The surface this nanobody covers centres on a lysine-rich strand of a DegV family protein from Terrisporobacter, along with neighbouring loops and helices. The target sequence may represent just one domain of the protein.

Target: NHVINNSRFLFTPETLEYLKKGGRIGGAAALFGNVLQIKPILTVVNGETSVFKKVRTRKKAIEEIVKTVLEEIESKGLGDIVVHHINCQEDGLKLAKALENKLGKKVEIQSIGPVIGVHVGPGSIGIAYYTK

Starting nanobody: QVQLQESGGGLVQAGGSLRLSCAASRSISSFNTMNWYRQPPGMQRELVATIFSDDDTNYADSVKGRFTISRDRARNTVYLQMNSLKPEDTGVYYCNAEEFGREDGREYYYWGQGTQVTVSS

The structures and binding outcomes described here all come from computation, with nothing measured. Residues are numbered sequentially along each chain, without an antibody numbering scheme.

At the start, the binder's CDR3 lies along target residues S50 to K54, CDR1 touches target K53 and K54, and CDR2 covers the area around target I38, R56 and K60. Each variant is built on the working design, meaning the best so far, and compared with it. Edits always refer to the binder.

The first variant combines G105T and E107V in CDR3. The G105 backbone hydrogen bonds to target S50, while E107 rests against target V51 and hydrogen bonds to its backbone. The result is a large predicted loss, with no reliable binding pose. Valine cannot make that side-chain hydrogen bond, and threonine may restrict a backbone that needs glycine's freedom, but the two effects cannot be separated.

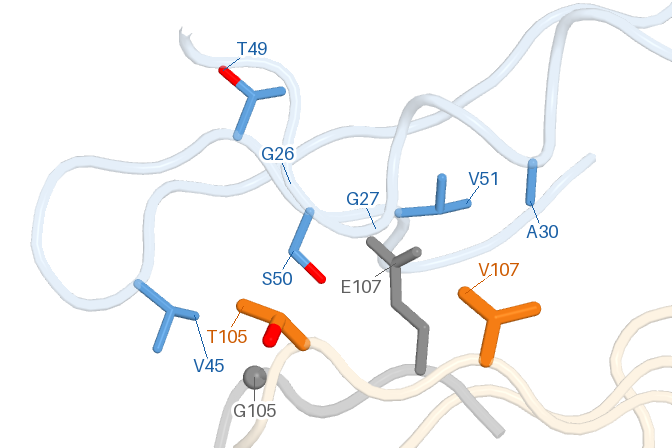
E107V and G105T near target S50 and V51, with old side chains in gray, new ones in orange and target residues in blue. The close-ups each come from a single predicted structure, whose polar contacts are dashed; a bond that most other predictions lack is treated as absent in the text.

Next come N32Y and G105R. In CDR1, N32 lies against target K53 and K54 and hydrogen bonds to the K54 backbone, while G105 has its bond to target S50. Predicted affinity is far lower, and the model finds no convincing placement. Either larger side chain could crowd the strand, and arginine also brings positive charge toward a basic surface.

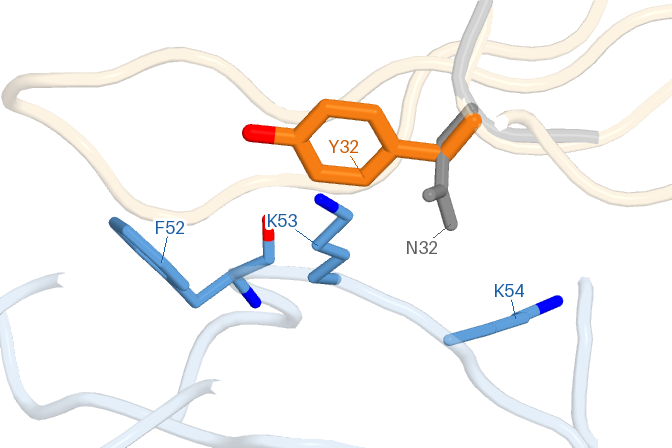
N32Y beside target F52, K53 and K54, with the variant laid onto the earlier design's pose.

D54N replaces a CDR2 aspartate that forms a salt bridge with target K60. This edit is expected to reduce affinity sharply. The asparagine only grazes K60, and binder D56 loses its own salt bridge to target R56. Since asparagine is nearly the same size as aspartate, the missing negative charge is the likely cause.

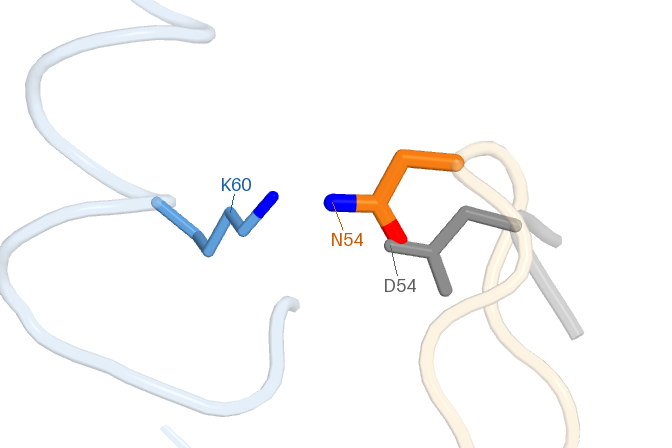
D54N next to target K60.

T50N and E107D are tried together. Binder T50 just brushes target L36, and E107 holds the backbone of target V51. The predicted effect is negative. N50 remains as marginal as the threonine, while D107 makes only faint contact with target G27, S50 and V51. Aspartate keeps the charge but seems too short for the hydrogen bond, although T50N may share the blame.

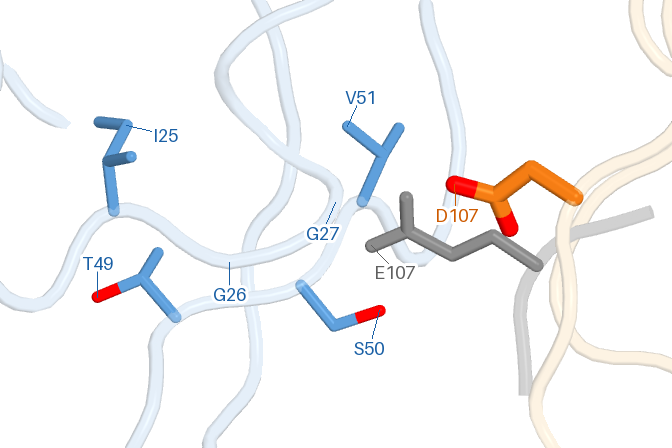
E107D near target G27, S50 and V51.

E103R reverses the charge of a CDR3 residue that has only a glancing contact with target R8. This gives a predicted gain, and the variant becomes the working design. The arginine forms a salt bridge with target E72 and lies against R8. It also sits close to the positive charges of target R8 and K76, but the new pairing and packing apparently outweigh that repulsion.

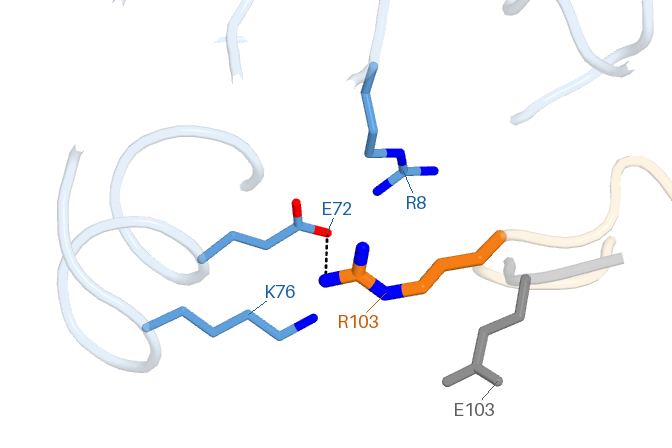
E103R among target R8, E72 and K76.

With R103 in place, the next variant pairs N58Y with E107Q. In the working design, binder N58 contacts target L36 and R56, and E107 contacts target G27 and V51, including the V51 backbone. Predicted affinity falls a long way. Y58 touches only L36, and Q107 keeps the hydrogen bond to V51. The binder shifts, so that its N32 lets go of target K54 and its F52 leaves target V55. This variant alone cannot say which edit is responsible.

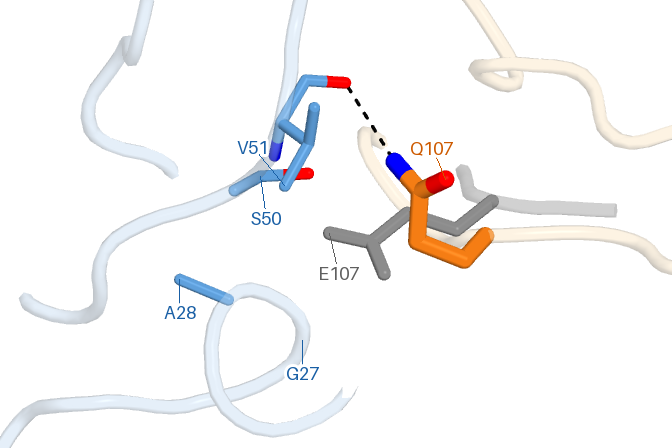
E107Q near target G27, A28, S50 and V51.

E107Q by itself changes only the glutamate lying against target G27 and V51. The predicted loss is large. Glutamine still hydrogen bonds to the V51 backbone, but the G27 contact goes, binder N32 loses target K54, and binder F100 loses target K53. Keeping the hydrogen bond is evidently not enough. Taken with the aspartate variant, this suggests that the position needs both glutamate's reach and its charge.

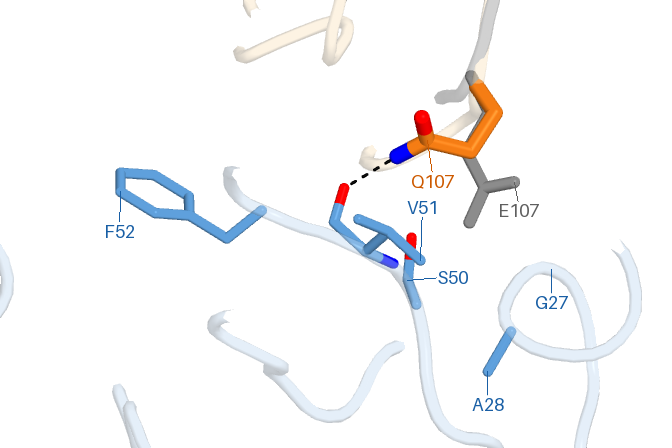
E107Q beside target G27, A28, S50, V51 and F52.

N58Y by itself replaces the asparagine that touches target L36 and R56. The predicted effect is strongly negative, and no dependable pose emerges. The ring may be hard to accommodate in this version of the interface, though there are no contacts to confirm that.

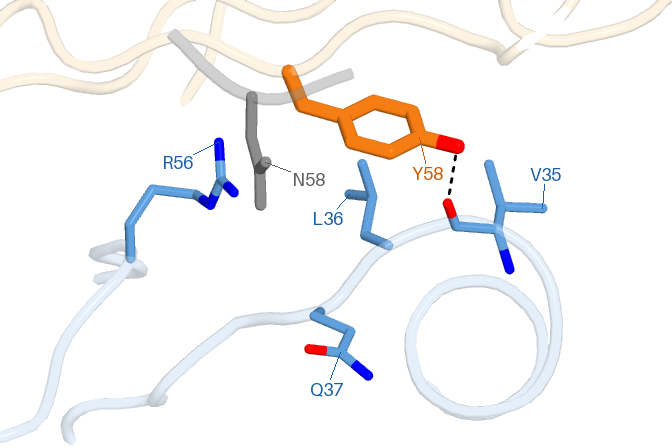
N58Y near target V35, L36, Q37 and R56.

The following variant combines S53D with N58Y. Binder S53 hardly reaches target K53, and N58 again starts out against target L36 and R56. The pair is expected to enhance affinity, and both edits join R103 in the working design. D53 forms a salt bridge with target K53, and Y58 settles against target Q37, I38 and R56. Binder G101 gains a backbone-to-backbone hydrogen bond with target F52, while a few contacts go, including the salt bridge from binder D56 to target R56.

Because N58Y alone gives a predicted loss, S53D makes the difference here, perhaps by anchoring CDR2 in a position that suits the ring. S53D is not tested alone, so it remains unclear whether the tyrosine adds anything.

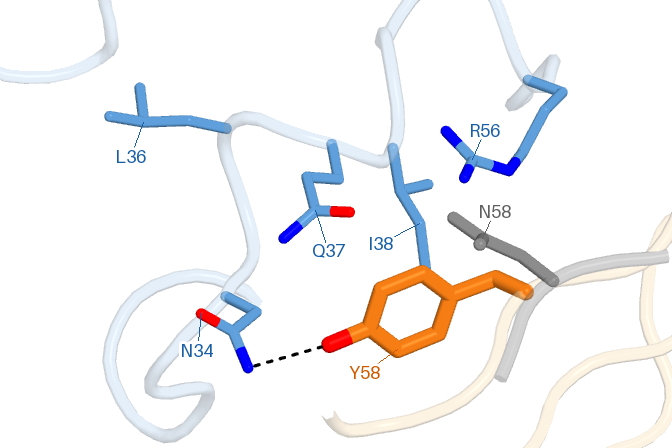
N58Y among target N34, L36, Q37, I38 and R56.

F100W enlarges the CDR3 ring that lies across target V51, F52, K53 and K54. Predicted affinity is much lower, and the binder has no trustworthy pose. Phenylalanine probably fits this stretch closely, leaving little room for tryptophan's double ring.

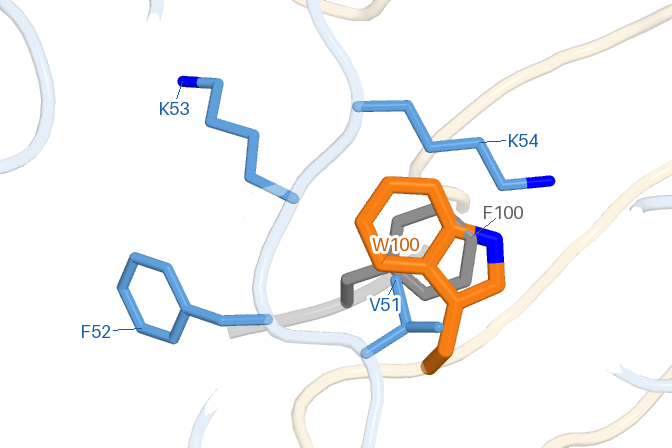
F100W over target V51, F52, K53 and K54.

G101Y and R103F put aromatic residues into CDR3. G101 has the backbone bond to target F52, while R103 pairs with target E72, rests on R8 and hydrogen bonds to the S7 backbone. Predicted affinity is essentially unchanged, so the working design stays as it is. Y101 makes no consistent contact, but F103 nestles against target R8, L10, T43, F52, T68 and E72. This partly hydrophobic patch may repay the lost polar bonds, though neither edit is tested separately.

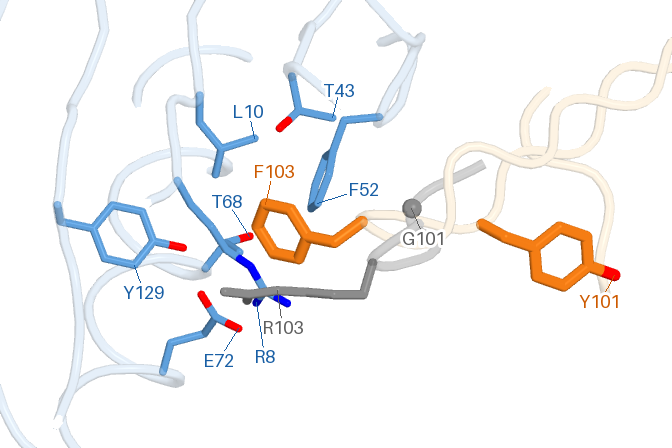
R103F and G101Y, with target R8, L10, T43, F52, T68, E72 and Y129.

F52L changes the binder's CDR2 phenylalanine, which sits against target I38, K54, V55 and R56. A large predicted loss follows. Leucine keeps K54 and V55 but no longer reaches I38 or R56, and binder N32 loses its hold on the strand. The broad ring seems necessary to span this site, and it may also help keep CDR1 seated.

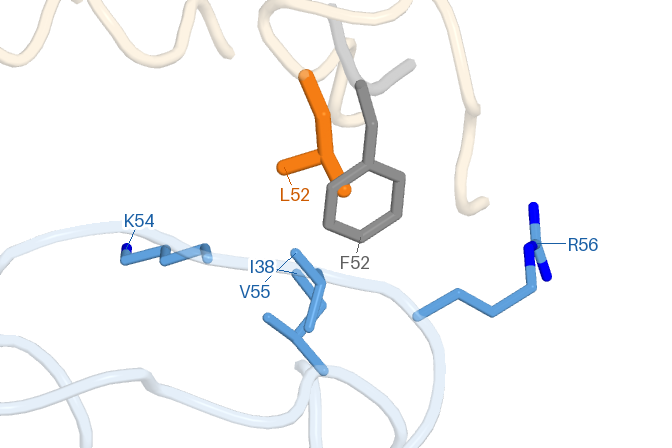
F52L against target I38, K54, V55 and R56.

D54Q puts a longer, neutral side chain in place of the aspartate paired with target K60. It is expected to reduce affinity greatly. The glutamine hydrogen bonds to target E64 instead, binder D53 ends up near that same acidic residue, and binder G101 and G105 lose their backbone bonds to the strand. As with D54N, a neutral amide appears to be a poor substitute for the salt bridge.

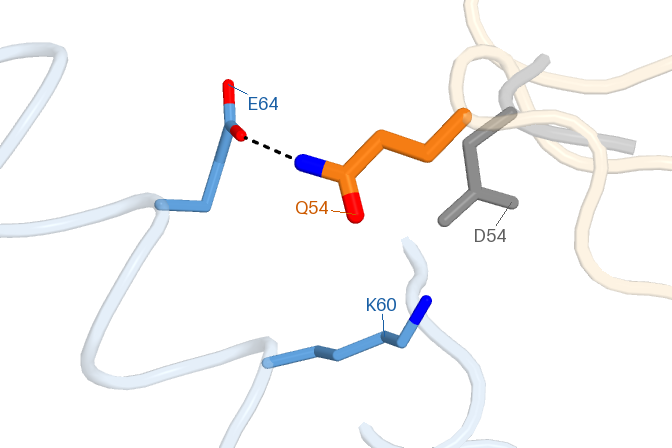
D54Q near target K60 and E64.

F100S removes the ring covering target V51 through K54. The predicted effect is heavily negative. Serine touches only V51, while binder Y58 loses target I38 and binder R103 loses target S7 and its packing against R8. With both a larger and a smaller replacement faring poorly, the likely requirement is a hydrophobic side chain close to phenylalanine in size.

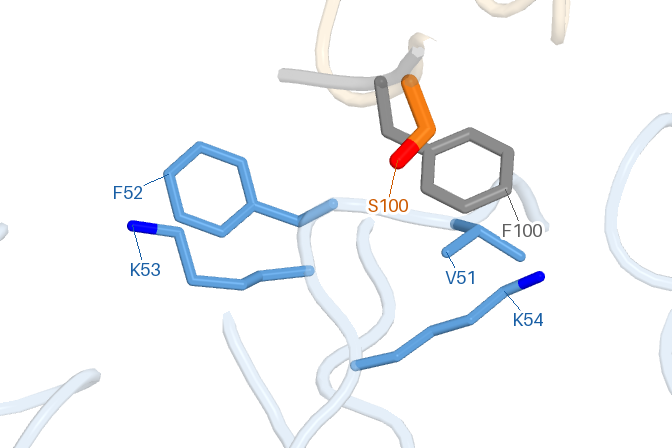
F100S beside target V51, F52, K53 and K54.

E98M replaces a CDR3 glutamate that lies against target K54 and forms a salt bridge with it. Predicted affinity drops steeply, and no credible pose is found. Methionine has similar reach but no charge, so it probably leaves the lysine without a partner in the middle of the interface.

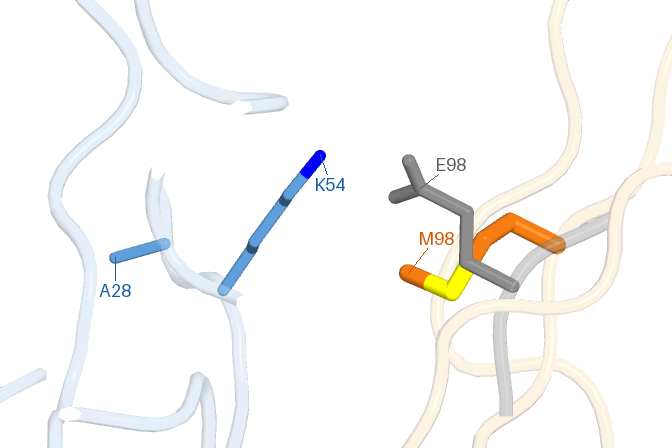
E98M near target A28 and K54.

D53K reverses the charge of the binder aspartate paired with target K53. This brings a large predicted loss, with no well-defined pose. Placing lysine opposite lysine would turn attraction into repulsion, which fits the earlier evidence for an acid at this position.

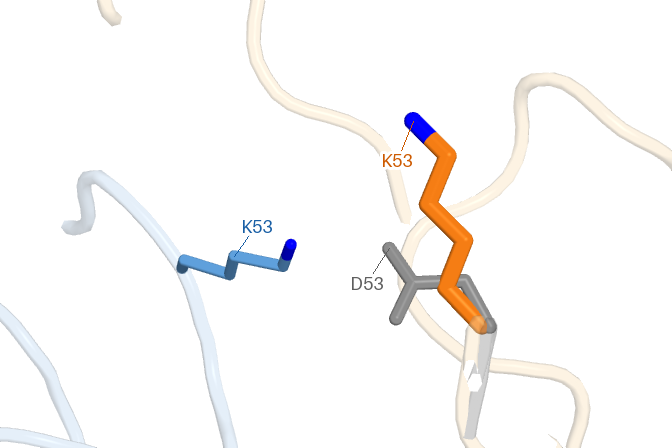
D53K next to target K53, with the variant laid onto the earlier design's pose.

The best design overall carries S53D, N58Y and E103R. Its predicted affinity is far higher than that of the starting nanobody, and its interface is modelled with confidence.

Final nanobody: QVQLQESGGGLVQAGGSLRLSCAASRSISSFNTMNWYRQPPGMQRELVATIFDDDDTYYADSVKGRFTISRDRARNTVYLQMNSLKPEDTGVYYCNAEEFGRRDGREYYYWGQGTQVTVSS

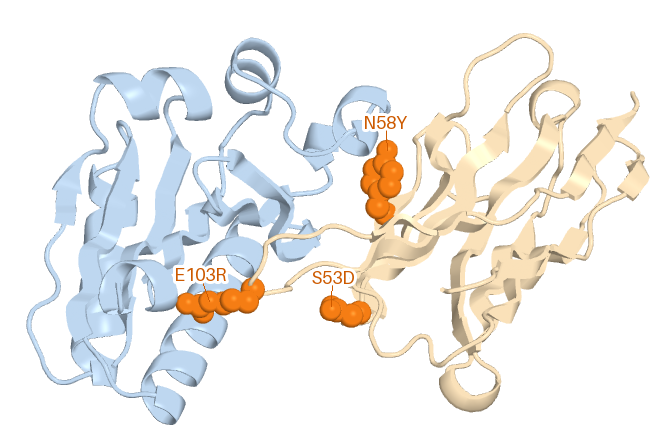
The whole final complex, with the target in pale blue, the binder in pale orange and the side chains that differ from the start as orange spheres.

Against this target, the predictions favor acidic side chains facing the lysines: binder D53 for target K53, E98 for target K54, and D54 for target K60. They also favor glutamate at binder 107, where it reaches the backbone of target V51. The main packing comes from phenylalanines at binder 52 and 100, the first spanning target I38 and K54 to R56, and the second covering target V51 to K54.

Binder 103 appears to allow more choice. Arginine can pair with target E72, and phenylalanine gives a similar predicted affinity when accompanied by G101Y. Tyrosine at binder 58 is favored only in the company of D53. Binder N32 and G105 hydrogen bond to the strand and are best kept, although they are only ever changed alongside another edit.

The predictions argue against neutralizing or reversing the acids at binder 53, 54, 98 and 107, and against resizing either central phenylalanine. Even conservative swaps, such as an acid to its amide, carry a large predicted cost on this surface.